Fitting a nanobody to a multi-ubiquitin domain-containing protein

A phenylalanine near the end of the target's chain is the landmark of this site, with several nanobody side chains gathered around its ring. The target is a multi-ubiquitin domain-containing protein, which also offers a hydrophobic strand surface and an acidic loop. All structures and binding effects here are computed, not measured.

Target sequence: MTEKHEHEHEHEHEHEHEHGKKLNHFFVDAKKYETAQTALTGAEIKAIAGVAANYQLFLEEEGDNPDKAIGDGEAVNLAERVKHFFAVPPATFGA

Starting nanobody: DVQLVESGGGLVQPGGSLRLSCAASGFTSSAAAMGWFRQAPGKEREFIGSIQWLDDTTFYAVSEKGRFTISRDNSKNTLYLQMNSLRPEDTAVYYCAAKVAVKRGKRSDYWGQGTLVTVSS

Numbering is sequential along each chain, not an antibody scheme. At the start, binder Phe37, Phe47, Ser50, Ala97 and Lys99 surround target Phe93. CDR3, the third binding loop, reaches target Phe58, Phe86 and Val88 on the strands, and the acidic loop around Asp67. Replacements are always in the binder.

1. R107L is predicted to help binding. In CDR3, Arg107 hydrogen-bonds to target Gln56 and the Pro89 backbone and touches Val88 and Ala91. Leucine keeps only the Val88 contact, suggesting that this hydrophobic patch prefers a compact, uncharged neighbor. Leu107 is carried forward.

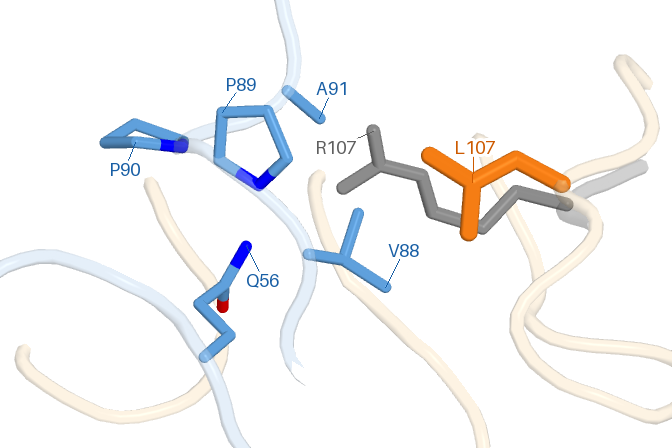
R107L beside target Gln56, Val88 and Pro89, with the old side chain gray, the new one orange and target residues blue. Dashes in these pictures mark polar contacts in a single prediction; the discussion ignores those that don't recur across predictions.

2. For S30Y+A32S+A97S+G105R, the computed call is strongly unfavorable. The original small residues contact target Asp67, Phe58 and Phe93. Tyrosine and arginine may crowd the Asp67 region, but the mutant has no reliable pose to confirm this.

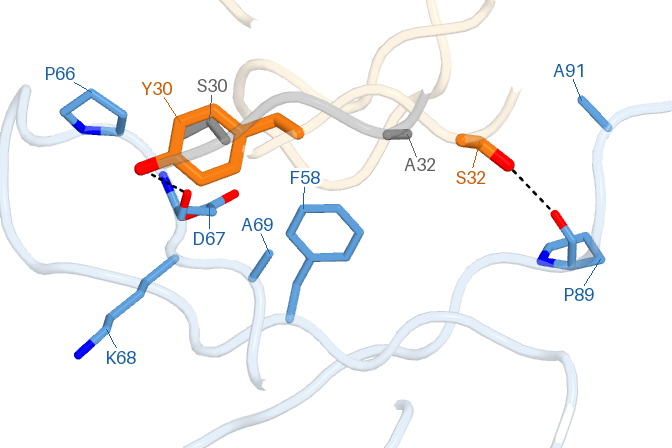
S30Y+A32S near target Phe58, Asp67 and Ala69.

3. The predicted verdict on A33Y+M34E is steady binding. In CDR1, Tyr33 adds hydrogen bonds to the target backbone at Asn54, Gln56 and Val88, while residue 34 stays peripheral. The pose shifts, however, and binder Ser29 and Ser30 lose their hydrogen bonds, perhaps cancelling the gain. Neither replacement is kept.

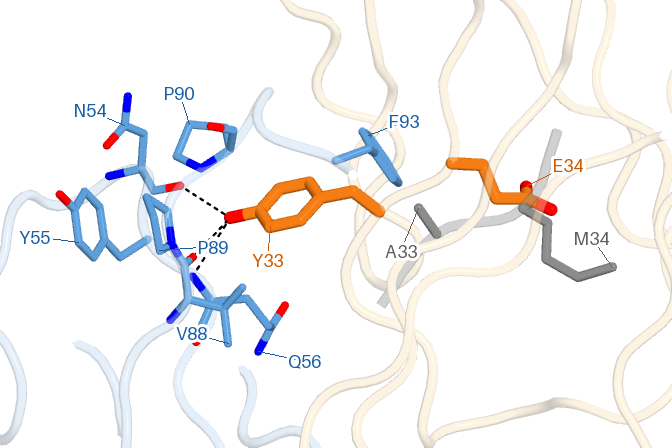
A33Y+M34E near target Asn54, Gln56, Val88 and Phe93.

4. The K103M+R104F mutant is expected to bind far less tightly than the best design so far. Methionine cannot reproduce Lys103's hydrogen bonds to the target backbone at Glu61, Gly63 and Asn65, and phenylalanine loses Arg104's salt bridge to target Glu60. Two greasy side chains probably suit this acidic loop poorly.

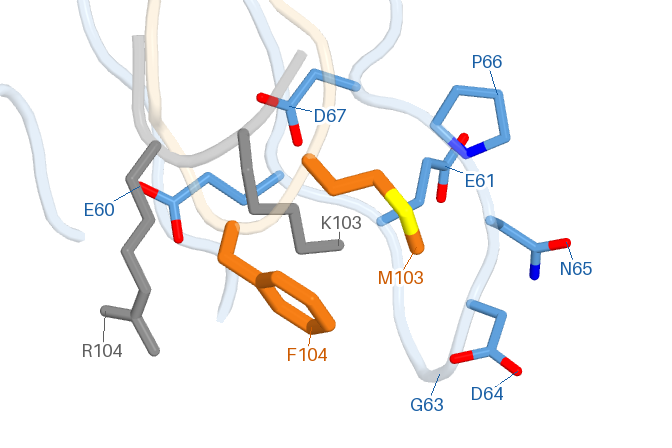
K103M+R104F beside target Glu60, Glu61, Gly63 and Asn65.

5. A32T+K103R hurts modelled binding. Thr32 still touches target Phe58. Arg103 gains a salt bridge to target Glu60 but keeps only the Gly63 backbone bond, and binder Lys99 lets go of target Thr92. Positive charge alone may not replace lysine's fit.

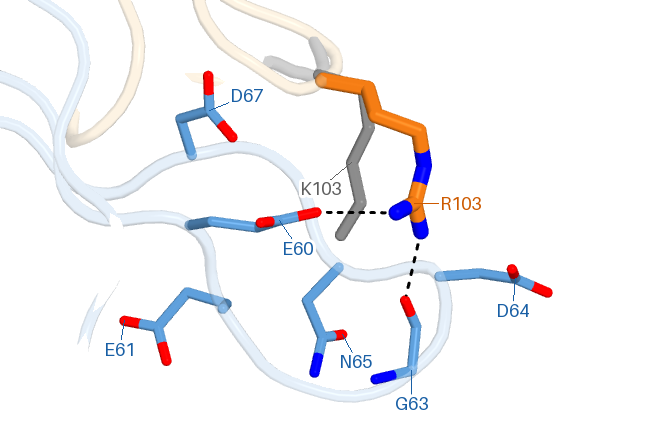
K103R beside target Glu60, Gly63 and Asn65.

6. The prediction for S29N+R104S is unfavorable. Asn29 preserves the backbone pairing with target Ala69, whereas Ser104 gives up arginine's contacts with target Glu60 and Phe86 and only grazes Asp67. That makes position 104 the likelier cause, though it is not isolated.

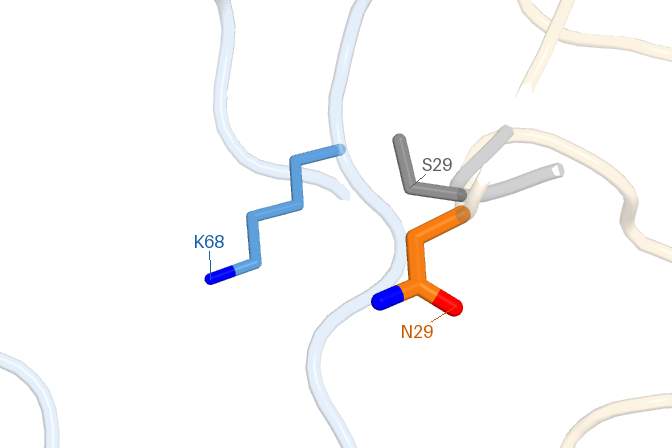
S29N beside target Lys68.

7. With S29F+A31I+K99L+A101V, computed binding is much worse. Ile31 gains packing against target Ala69, and Val101 against Phe86, but hydrogen bonds to the target backbone at Ala69, Asp67 and Thr92 disappear. Extra hydrophobic contact apparently fails to repay those losses.

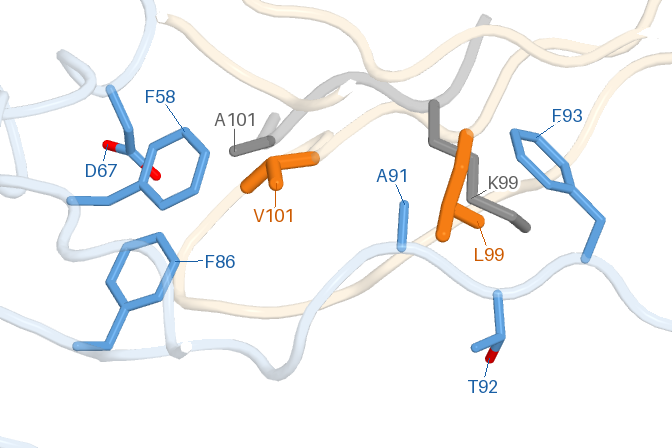
K99L+A101V near target Phe58, Phe86, Thr92 and Phe93.

8. S29K+A32G+G105A+L107N is predicted to bind far more weakly than the best design so far. The replaced residues contact target Ala69, Phe58, Asp67 and Val88, respectively. Less hydrophobic cover on the strands could matter, but the mutant cannot be placed with confidence.

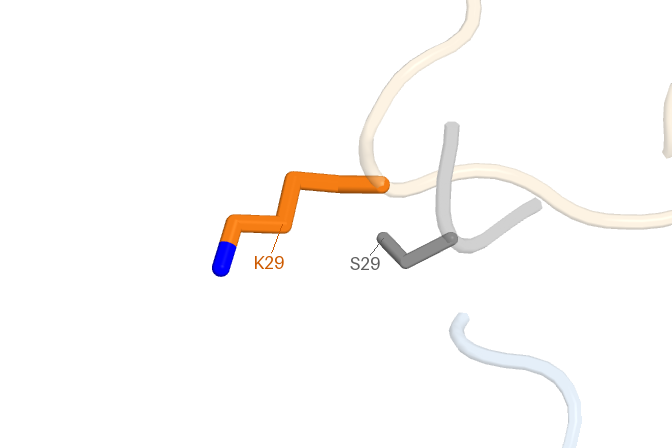
S29K, with no target residue close enough to draw.

9. S29A+G35D sharply hurts predicted binding. Ser29 holds target Ala69 through its backbone, which alanine could also do. Gly35 lies at the edge of target Phe93, so aspartate may force charge into a tight, nonpolar space. Without a dependable pose, this remains a guess.

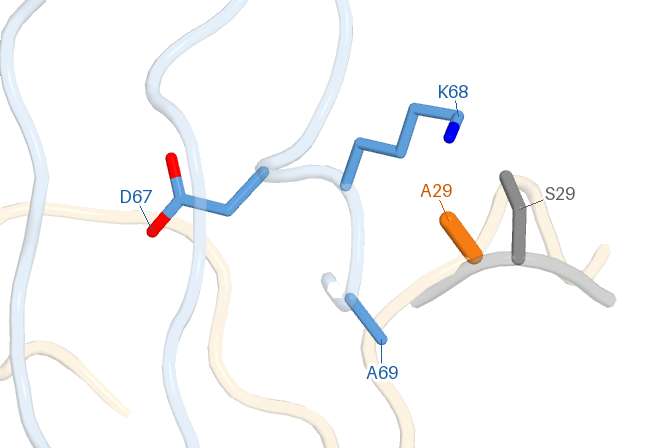
S29A laid onto the earlier design's pose, near target Asp67, Lys68 and Ala69.

10. For S30G+V102T, the computed call is neutral. Gly30 loses serine's hydrogen bond to the target Asp67 backbone, while Thr102 pairs its backbone with that same residue, which valine only brushes here. The effects may offset, and neither replacement is kept.

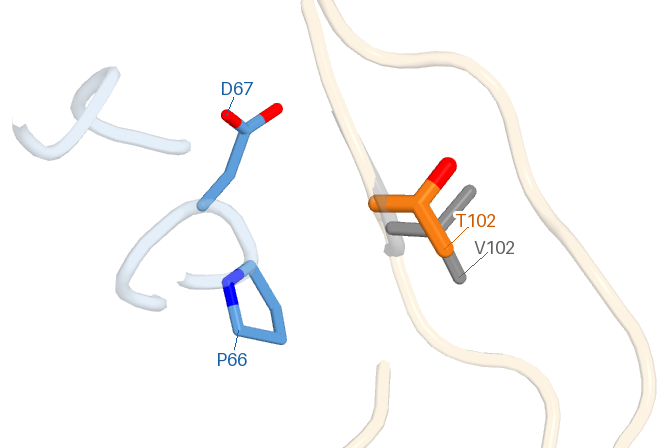
V102T beside target Pro66 and Asp67.

11. The modelled verdict on A101Y+G105Y is much worse binding. Ala101 and Gly105 both hold target Asp67 through their backbones, and Ala101 also rests on target Phe58. Two large rings may not fit so close, although no trustworthy pose emerges.

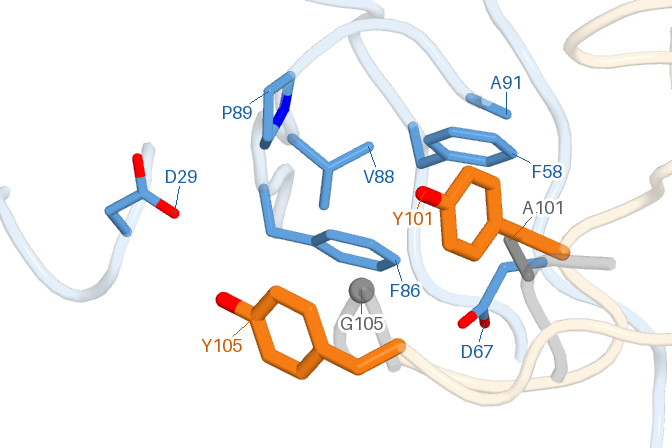
A101Y+G105Y near target Phe58, Asp67 and Phe86.

12. The S50R+A98V mutant is expected to bind more tightly than the best design so far. In CDR2, Ser50 touches only target Phe93; arginine also lies against Thr92 and hydrogen-bonds to the Ala91 backbone. Residue 98 hardly meets the target either way, so arginine's reach is the likelier explanation, though untested alone. Both replacements are carried forward.

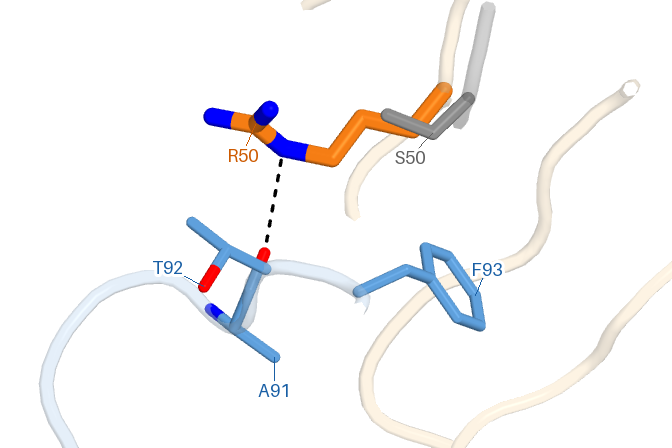
S50R beside target Ala91, Thr92 and Phe93.

13. A32S+K103F+R104K+G105V is predicted to hurt binding badly. It rewrites three consecutive CDR3 residues that grip the target's acidic loop, and phenylalanine cannot supply Lys103's side-chain hydrogen bonds. The pose is too uncertain to show the new contacts.

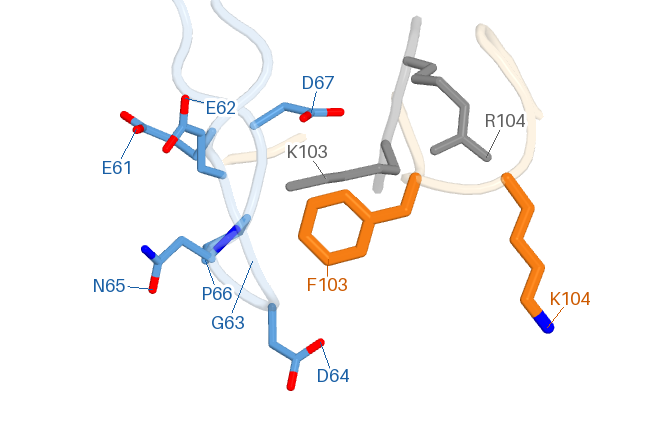
K103F+R104K near target Glu61, Gly63, Asn65 and Asp67.

14. The computed call on L107R is strongly unfavorable. Leucine, now resting on target Phe58, gives way to an arginine that touches Val88 and Ala91 and bonds to the Pro89 backbone. Binder Trp53 also loses its packing on target Gln56 and Ala69. This reversal of the first mutant again suggests a preference for nonpolar contact here.

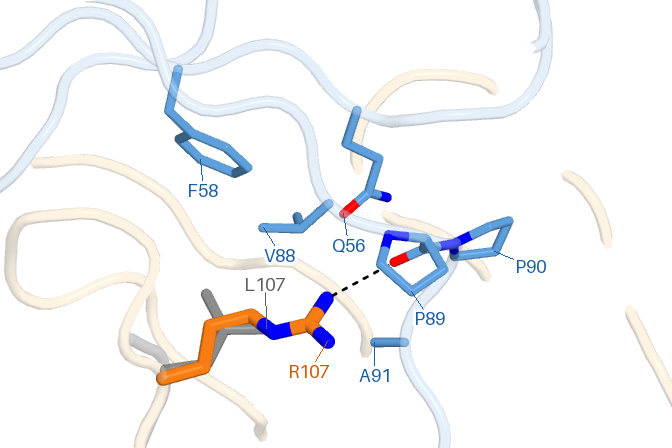
L107R beside target Phe58, Val88, Pro89 and Ala91.

15. With A32T+Q52N+T57S+K103R, predicted binding worsens greatly. Arg103 trades lysine's backbone bonds for a salt bridge to target Asp64. The shorter Asn52 bonds to target Gln56 instead of Ala91, Thr32 gains contact with target Gln56 and Phe58, and residue 57 stays off the interface. The lost backbone bonds plausibly outweigh the gains.

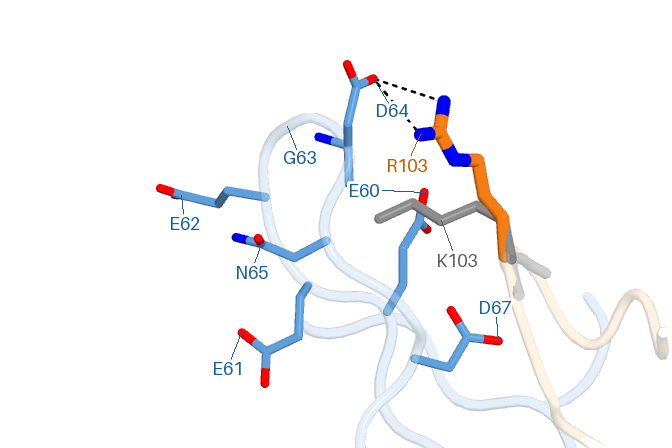
K103R beside target Glu61, Gly63, Asp64 and Asn65.

16. Q52N+K103H is expected to bind far less tightly than the best design so far. Gln52 and Lys103 both reach target backbone, at Ala91 and in the acidic loop respectively. Their replacements may fall short, but there is no reliable pose to check.

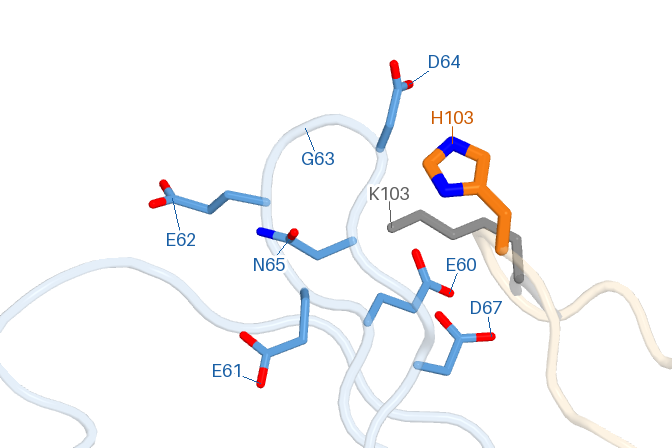
K103H near target Glu61, Gly63 and Asn65.

17. F27Y+A31I+V98A+R104G helps modelled binding. In CDR1, Tyr27 gains a contact with target Pro66, while Ile31 loses a backbone bond to target Gln56. Residue 98 remains marginal. Gly104 sheds the salt bridge to target Glu60 but keeps its backbone bond to Asp67, and binder Phe47 and Leu107 regain target Phe93 and Val88, respectively. Glycine may let CDR3 settle, but no single replacement can take the credit. All four are carried forward.

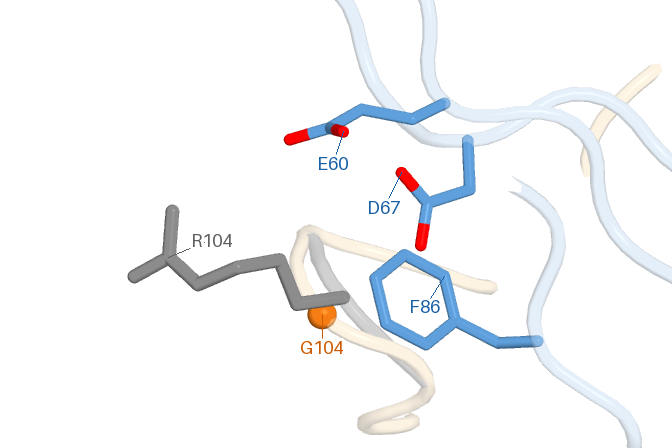
R104G beside target Glu60, Asp67 and Phe86.

18. For S29Y+K99T+V102T+G104K, the prediction is strongly unfavorable. Tyr29 adds packing on target Pro66 and Lys68, and Thr102 preserves its backbone pairing. However, Thr99 no longer reaches target Ala91, and Lys104 loses the bond to target Asp67. Those CDR3 losses may dominate.

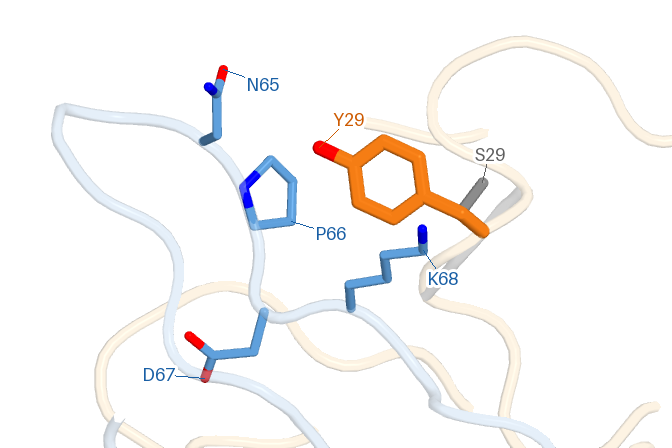
S29Y beside target Pro66 and Lys68.

19. The computed verdict on S29D+R50G+V102P+G105S is worse binding. Asp29 and Pro102 retain their backbone pairings. Gly50 abandons arginine's hold on target Ala91 through Phe93, and Ser105 swaps a bond to target Asp67 for contact with Phe86. Either loss could contribute.

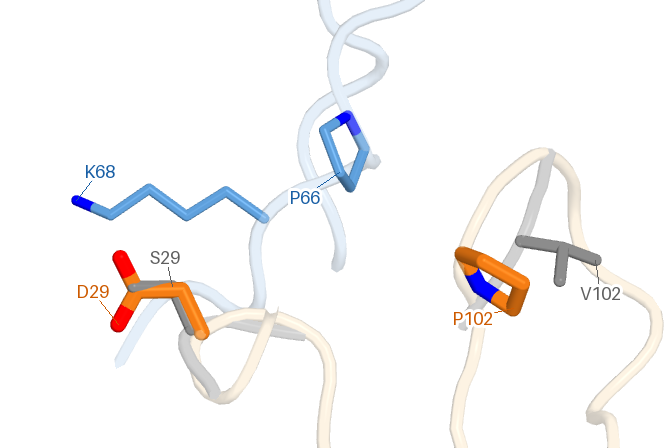
V102P+S29D near target Pro66 and Lys68.

The best design overall is mutant 17, which differs from the start by F27Y+A31I+S50R+R104G+R107L. It is predicted to bind far better than the start, with a confidently modelled interface.

Final sequence: DVQLVESGGGLVQPGGSLRLSCAASGYTSSIAAMGWFRQAPGKEREFIGRIQWLDDTTFYAVSEKGRFTISRDNSKNTLYLQMNSLRPEDTAVYYCAAKVAVKGGKLSDYWGQGTLVTVSS

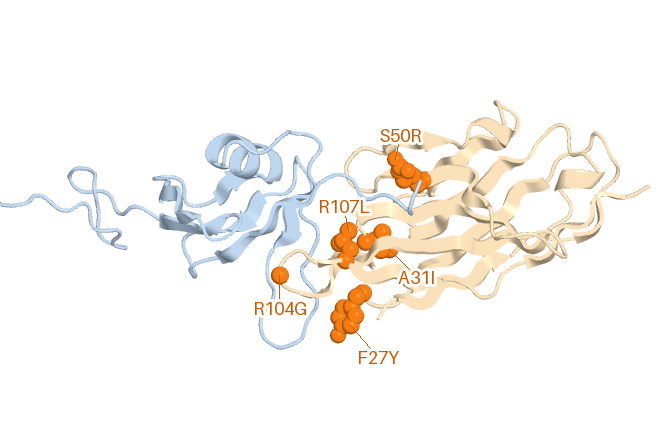
The final complex, with the target pale blue, the binder pale orange and side chains that differ from the start as orange spheres.

The predictions favor a binder that holds three parts of this target. Around target Phe93, they favor the binder's aromatic Phe37 and Phe47, small Ala97 and long Lys99, with Arg50 and Gln52 reaching the target's Ala91 backbone. Over target Phe58 and Val88, they favor modest nonpolar side chains: Ala32, Ala101 and Leu107. Leucine over arginine at 107 is the only preference tested in isolation.

Along the acidic loop, the favored grip is mostly on backbone. Binder Lys103 bonds to target Glu61, Gly63 and Asn65; binder Ser30, Val102, Gly104 and Gly105 hold target Asp67; and binder Ser29 pairs with target Ala69. Salt bridges appear dispensable. The predictions argue against arginine at 107 and, with less certainty because the replacements come in groups, against replacing Lys103, shortening Gln52 or Lys99, and adding bulk at 101 or 105.